Nanobody variants against the mRNA interferase RelE

The target is the mRNA interferase RelE: MKYSIEFSRRAARQIDELEATLRIRVIKKIEALSDNPRPLGVQKLVGSENDYRIRIGDYRVVYEIRDSVLVVIVIKVTHRRQVYG

The starting nanobody, numbered sequentially rather than by an antibody scheme: DVQLVESGGGLVQPGGSLRLSCAASGFTFSNYLMGWFRQAPGKEREFIGAINPNGGITYYAVSEKGRFTISRDNSKNTLYLQMNSLRPEDTAVYYCAAARDGPRYLSPHGYDYWGQGTLVTVSS

Every structure and outcome described here comes from computation, and none has been measured.

The first mutant carries two changes, I57→T in CDR2 and R104→G in CDR3. The binder's I57 grazes target K2, I5 and S34, while its R104 forms a salt bridge with target D16 and lies against the like-charged target R23. The thing to know about this pair is that it weakens the predicted interaction. The mutant cannot be placed reliably on RelE. Losing the salt bridge is a plausible cause, but the two changes cannot be separated here, and neither is kept.

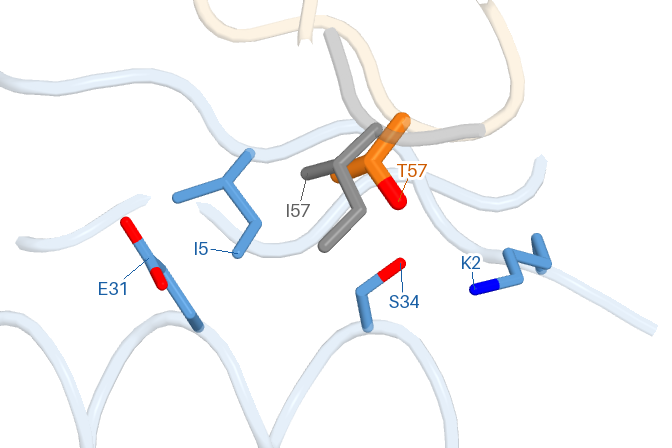
I57→T beside target K2, I5, E31 and S34, with the old side chain in gray, the new one in orange and target residues in blue. Dashes in these pictures mark polar contacts in a single prediction; the text counts only contacts that most of the models share.

G56→D changes a CDR2 glycine that only brushes K2, in a loop of the target. The predicted effect on binding is an increase. The new aspartate rests against target K2 and forms a salt bridge with it, so the gain probably comes from offering the lysine an opposite charge where there was no side chain. This mutant becomes the parent sequence.

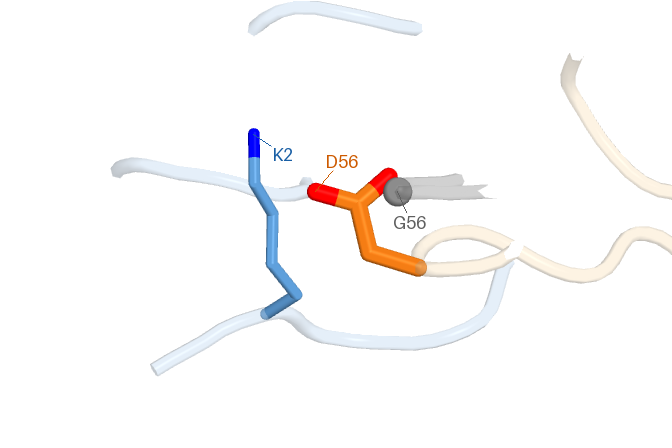
G56→D beside target K2.

Y59→H alters a CDR2 tyrosine that lies against target I5, F7 and E31. With this change, the modelled interaction is severely undermined. No dependable bound structure emerges. Histidine is smaller and more polar than tyrosine, and may cover the hydrophobic I5 and F7 of the target's strand poorly. The parent sequence keeps Y59.

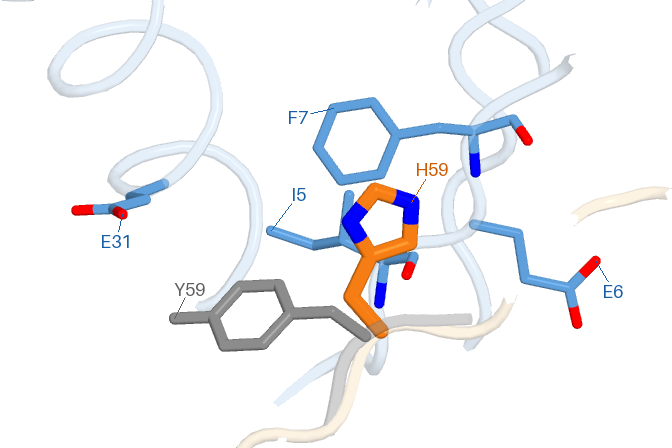
Y59→H, laid onto the parent's pose, with target I5, E6, F7 and E31.

I57→D replaces the CDR2 isoleucine, which in the current parent sits against S34 on a target helix. The variant shows greatly reduced predicted binding and is set aside. Its position on the target is uncertain, so there are no new contacts to read. A carboxylate may be costly to shield from water at this spot, even though the same group is favored one residue earlier.

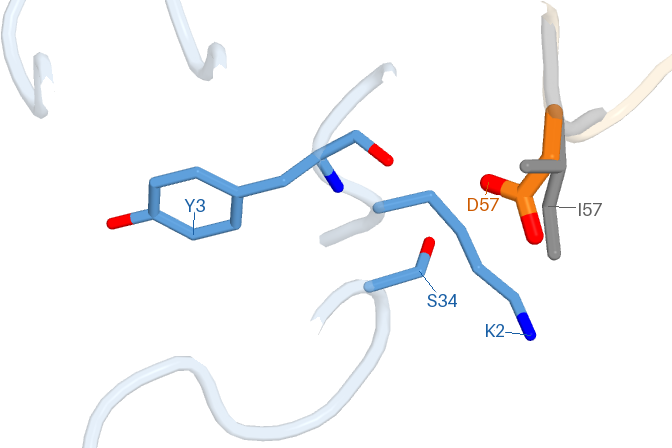
I57→D, laid onto the parent's pose, with target K2, Y3 and S34.

P103→L and Y105→L come together in CDR3. The proline contacts target I24 and I27, and the tyrosine leans on target I27 and hydrogen bonds to target E31. Per the model, the pair probably boosts affinity by a wide margin. The binder's L103 touches target I24, its L105 only skims target I27, and its I57 picks up a contact with target E31. The changed residues touch less than before, so the contacts do not readily explain the gain, and neither change can take the credit alone. Both enter the parent sequence alongside D56.

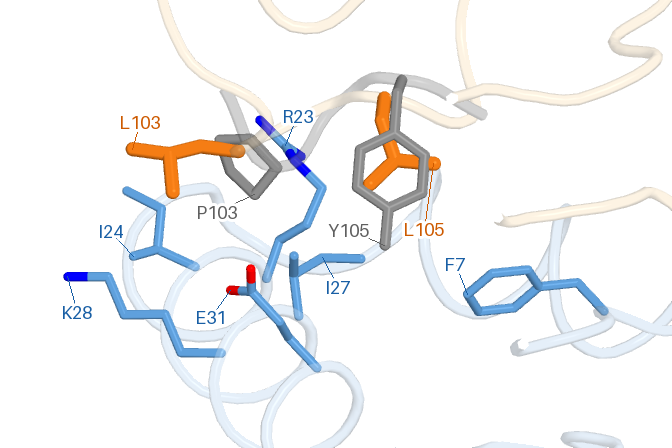
P103→L and Y105→L among target F7, R23, I24, I27, K28 and E31.

The next mutant combines D56→G with R104→F. Both old residues form salt bridges, the aspartate with target K2 and the arginine with target D16. When these changes are introduced into the parent sequence, predicted binding declines steeply. The glycine hardly reaches target K2, and the phenylalanine settles against target A20, R23 and I24. That new packing apparently cannot make up for two lost charge pairs, and the parent stays as it is.

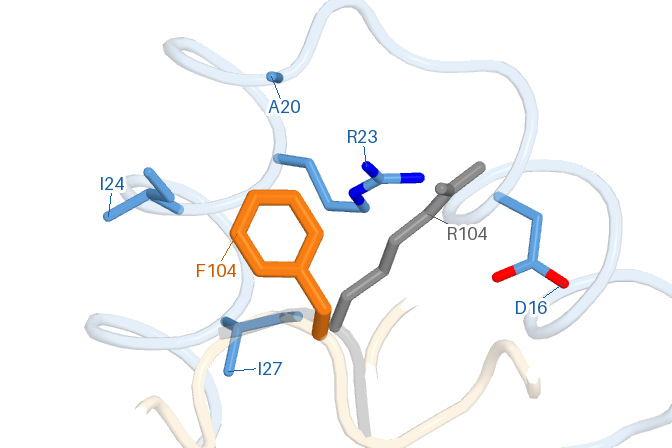
R104→F with target D16, A20, R23, I24 and I27.

Y59→T puts a short, branched side chain in place of the ring that covers target I5 and F7. The main point about this change is that it greatly weakens the computed interaction. The model finds no convincing way to seat the mutant. As with histidine, the likely trouble is that a smaller, polar residue leaves the hydrophobic face of the target's strand poorly covered.

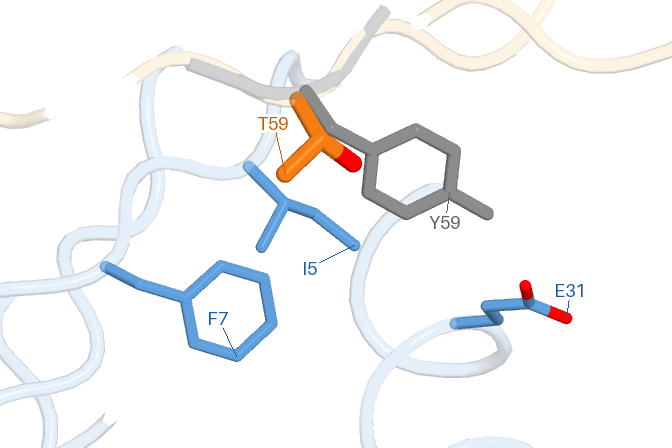
Y59→T with target I5, F7 and E31.

L106→V shortens a CDR3 leucine that nestles among target F7, A12 and I15, where the strand meets a helix. The predicted change in binding is a decrease. Valine keeps the contacts with target F7 and A12 but loses I15. Being hydrophobic seems insufficient here, since the side chain probably also needs the length to span the patch. The leucine stays.

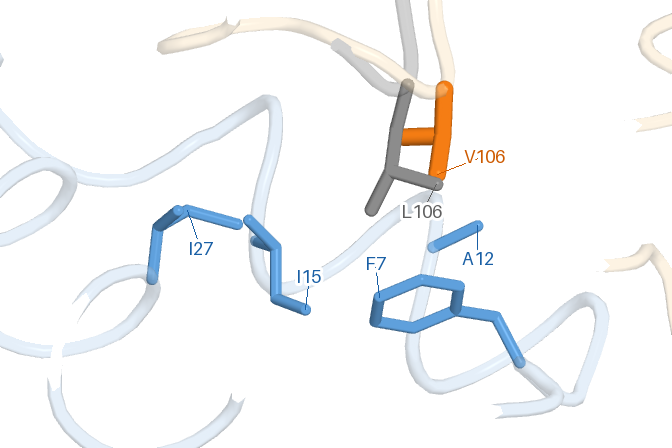
L106→V with target F7, A12, I15 and I27.

L106→Y exchanges the same leucine, with its contacts to target F7, A12 and I15, for an aromatic residue. Owing to this change, the predicted interaction is badly undermined. Tyrosine touches target A12, I15 and D16 and hydrogen bonds to the backbone of that aspartate, but it gives up target F7. The ring is probably too large to sit where leucine does, and the added hydrogen bond does not appear to compensate.

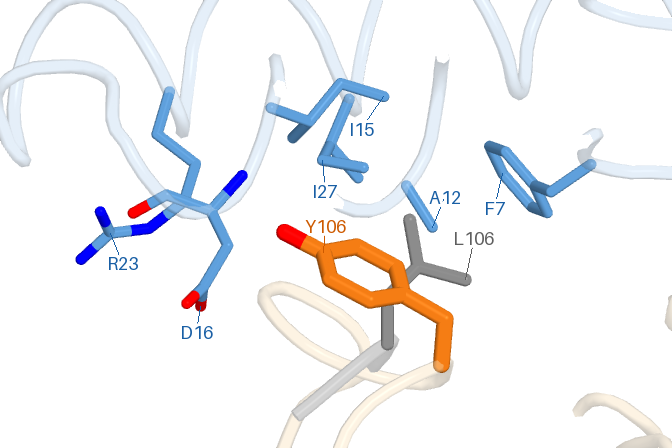
L106→Y with target F7, A12, I15, D16, R23 and I27.

Y59→F is paired with S107→K. The tyrosine rests on target I5 and F7, and the CDR3 serine makes only glancing contact with target D16. This variant shows much poorer binding in the prediction. Phenylalanine still contacts target I5 and F7 and adds E31, while lysine lies against target D16 without forming a salt bridge. These contacts do not account for the drop. The missing tyrosine hydroxyl, the bulk and charge of lysine, or both could be responsible, and neither change is kept.

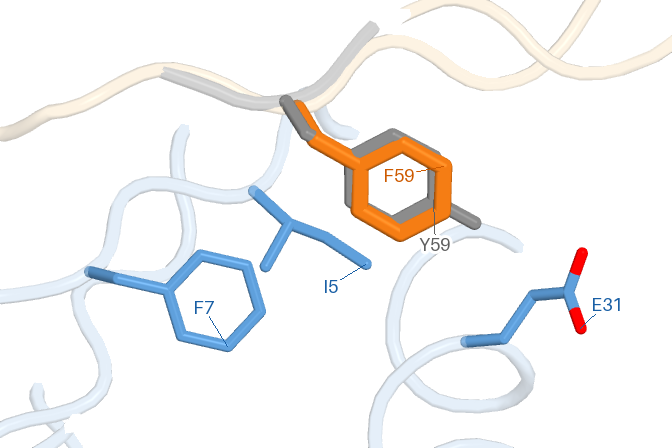
Y59→F with target I5, F7 and E31.

L103→P and R104→F alter neighbors in CDR3. The leucine touches target I24, and the arginine pairs with target D16 while lying along target R23. According to the model, the two changes probably lower affinity a great deal. Proline contacts target I27, and phenylalanine keeps only target R23. Elsewhere, binder Y59 gains packing and a hydrogen bond with target E31, and binder Y60 meets target E6. The lost salt bridge is a likely cost, though the return of proline may also contribute.

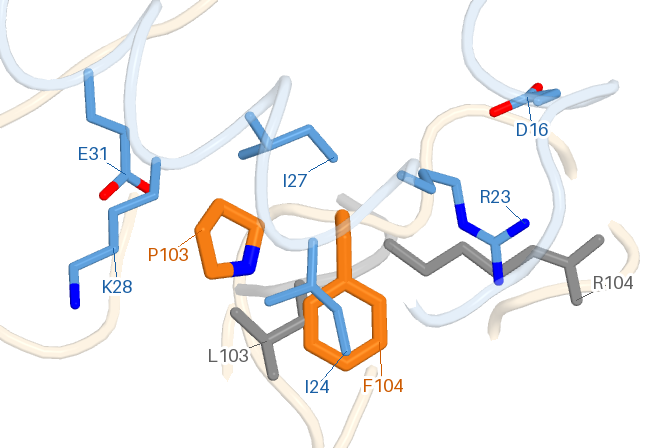
L103→P and R104→F with target D16, R23, I24, I27, K28 and E31.

L106→G removes the side chain that sits among target F7, A12 and I15. With this change in the parent sequence, computed binding falls sharply. The prediction yields no trustworthy complex. Glycine presumably leaves the hydrophobic patch unfilled and may loosen CDR3. Together with valine and tyrosine, it suggests a site that prefers the size and shape of leucine.

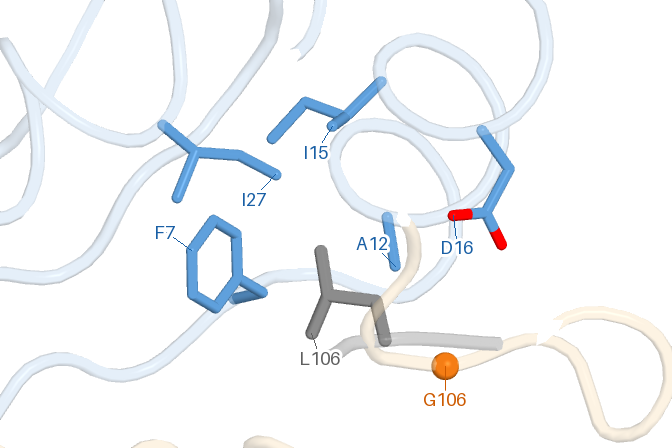
L106→G with target F7, A12, I15, D16 and I27.

D56→Q puts a neutral amide in place of the aspartate that pairs with target K2. What matters about this change is that it weakens the predicted interaction. Glutamine still lies against the lysine, but the salt bridge is gone. This suggests that the negative charge, beyond simple contact, is what makes aspartate useful here, and D56 remains in the parent sequence.

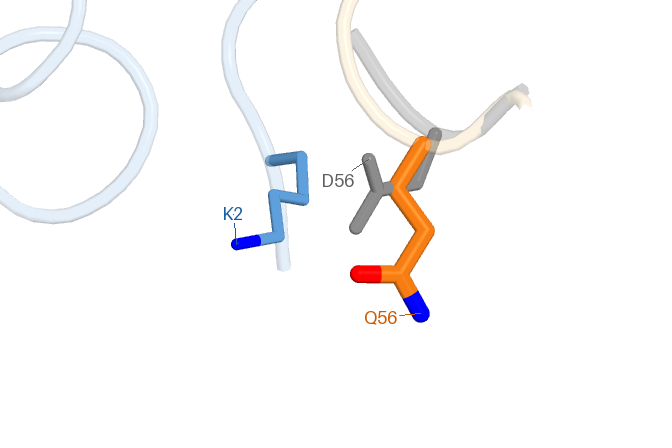
D56→Q beside target K2.

S107→A takes the hydroxyl off the serine at the edge of target D16. The computed effect on binding is a decrease. Alanine makes the same faint contact, while binder L103 gains a backbone hydrogen bond to target R23 and binder R104 gains a hydrogen bond to the backbone of target D16. The contacts leave the result unexplained, although the hydroxyl might help hold CDR3 in shape. The serine is retained.

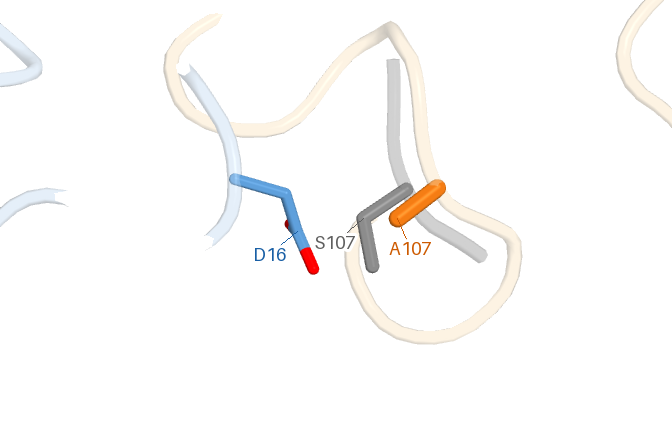
S107→A beside target D16.

R104→G, this time alone, removes the arginine that bridges to target D16 and rests on target R23. As a result of this change, the modelled interaction is heavily undermined. Glycine has no consistent contact with RelE. New contacts appear elsewhere, joining binder Y59 to target E31, binder L103 to target A20 and binder L105 to target F7, but they do not offset the loss. The arginine's salt bridge and packing seem to outweigh any repulsion from target R23.

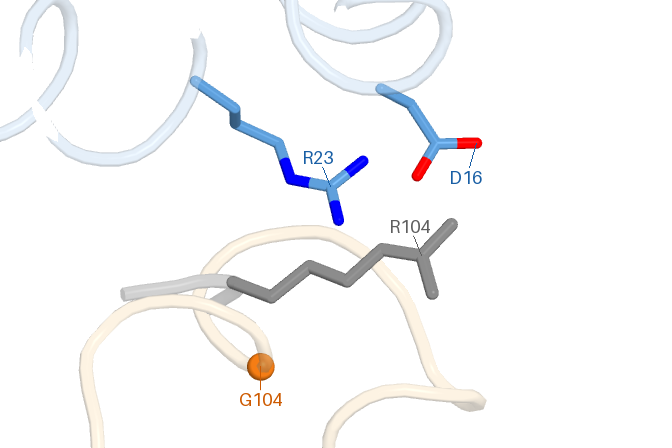
R104→G with target D16 and R23.

Y59→N with R104→G changes both the ring over target I5 and F7 and the arginine that meets target D16 and R23. The double variant shows far weaker predicted binding. Its bound arrangement is too uncertain to interpret. Since R104→G is already very costly by itself, this mutant says little about asparagine specifically, though it agrees with the other small replacements for binder Y59.

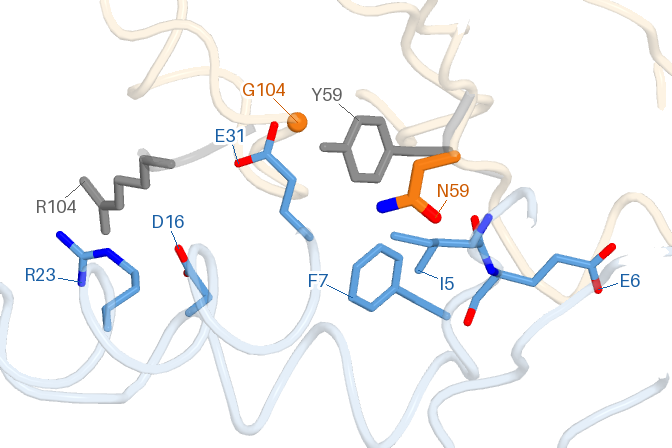
Y59→N and R104→G, laid onto the parent's pose, with target I5, E6, F7, D16, R23 and E31.

R104→Y and L106→S replace the arginine paired with target D16 and the leucine set among target F7, A12 and I15. By the model's estimate, they probably cut affinity severely. No reliable complex is obtained. Tyrosine cannot supply a positive charge, and serine is small and polar for a hydrophobic patch, so both may contribute, in unknown shares. The parent sequence is unchanged.

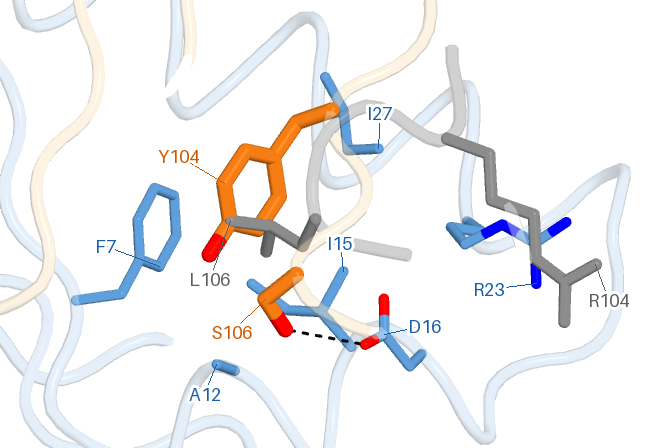
R104→Y and L106→S with target F7, A12, I15, D16, R23 and I27.

D56→G by itself returns the aspartate that pairs with target K2 to the starting glycine. When it is introduced into the parent sequence, predicted binding declines. Glycine makes only marginal contact with target K2 and S34, which again points to the value of the salt bridge. The decline is smaller than when R104→F accompanies this change, suggesting that the phenylalanine carries a cost of its own. The aspartate is kept.

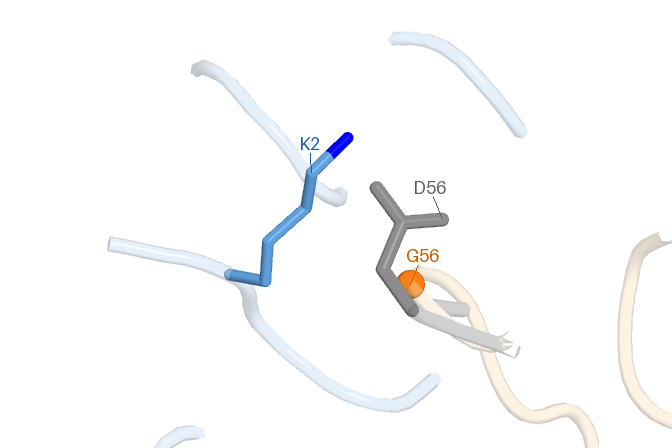
D56→G beside target K2.

L103→T places a smaller, partly polar residue where leucine touches target I24. The thing to note about this change is that it strengthens the predicted interaction. Threonine keeps the contact with target I24, and binder L105 now sits firmly against target I27, so the loop may fit the helix better. Binder K65 also moves away from the like-charged target R66, but that happens in several poorer mutants too and is a weak explanation. This mutant becomes the parent sequence.

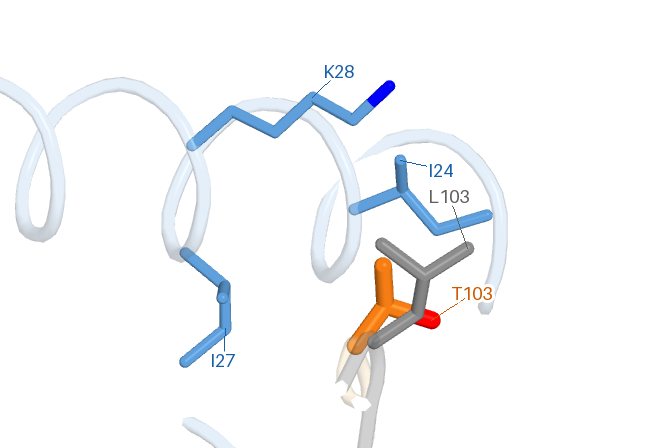
L103→T with target I24, I27 and K28.

The best design overall carries G56→D, P103→T and Y105→L. Its interface is modelled with confidence, and its predicted binding ranks far above that of the start.

Its sequence is: DVQLVESGGGLVQPGGSLRLSCAASGFTFSNYLMGWFRQAPGKEREFIGAINPNGDITYYAVSEKGRFTISRDNSKNTLYLQMNSLRPEDTAVYYCAAARDGTRLLSPHGYDYWGQGTLVTVSS

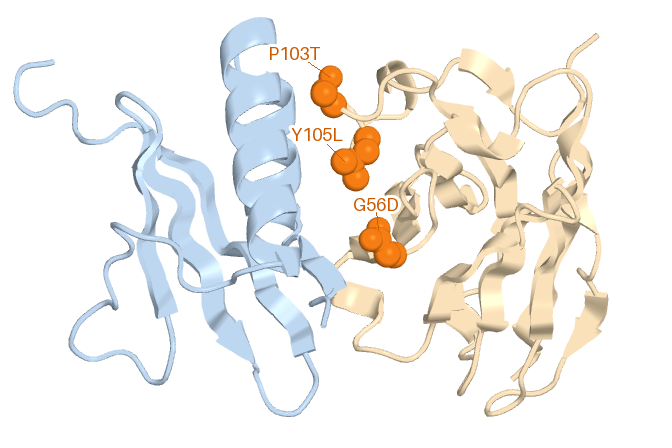
The whole final complex, with RelE in pale blue, the nanobody in pale orange and the side chains that differ from the start as orange spheres.

The predictions favor a binder that pairs with RelE's strand through the backbone, with binder T58, Y60 and V62 supplying hydrogen bonds to target I5 and F7. Salt bridges surround this pairing, from binder D56 to target K2, binder R104 to target D16 and binder E46 to target R9. Single changes support an acidic residue at binder position 56 and arginine at 104, whereas E46 and the backbone-pairing residues are never varied.

For packing, the predictions favor tyrosine at binder position 59 over target I5 and F7, leucine at 106 among target F7, A12 and I15, and isoleucine at 57 against target E31 and S34. Along target I24 and I27, the best combination tried is binder T103 with L105, although the leucine is never tested alone. Serine is preferred at binder position 107 for reasons the contacts do not reveal. On the binder, the predictions argue against removing the charge at 56 or 104, placing aspartate at 57, using a small polar residue at 59, and making 106 either smaller or bulkier than leucine.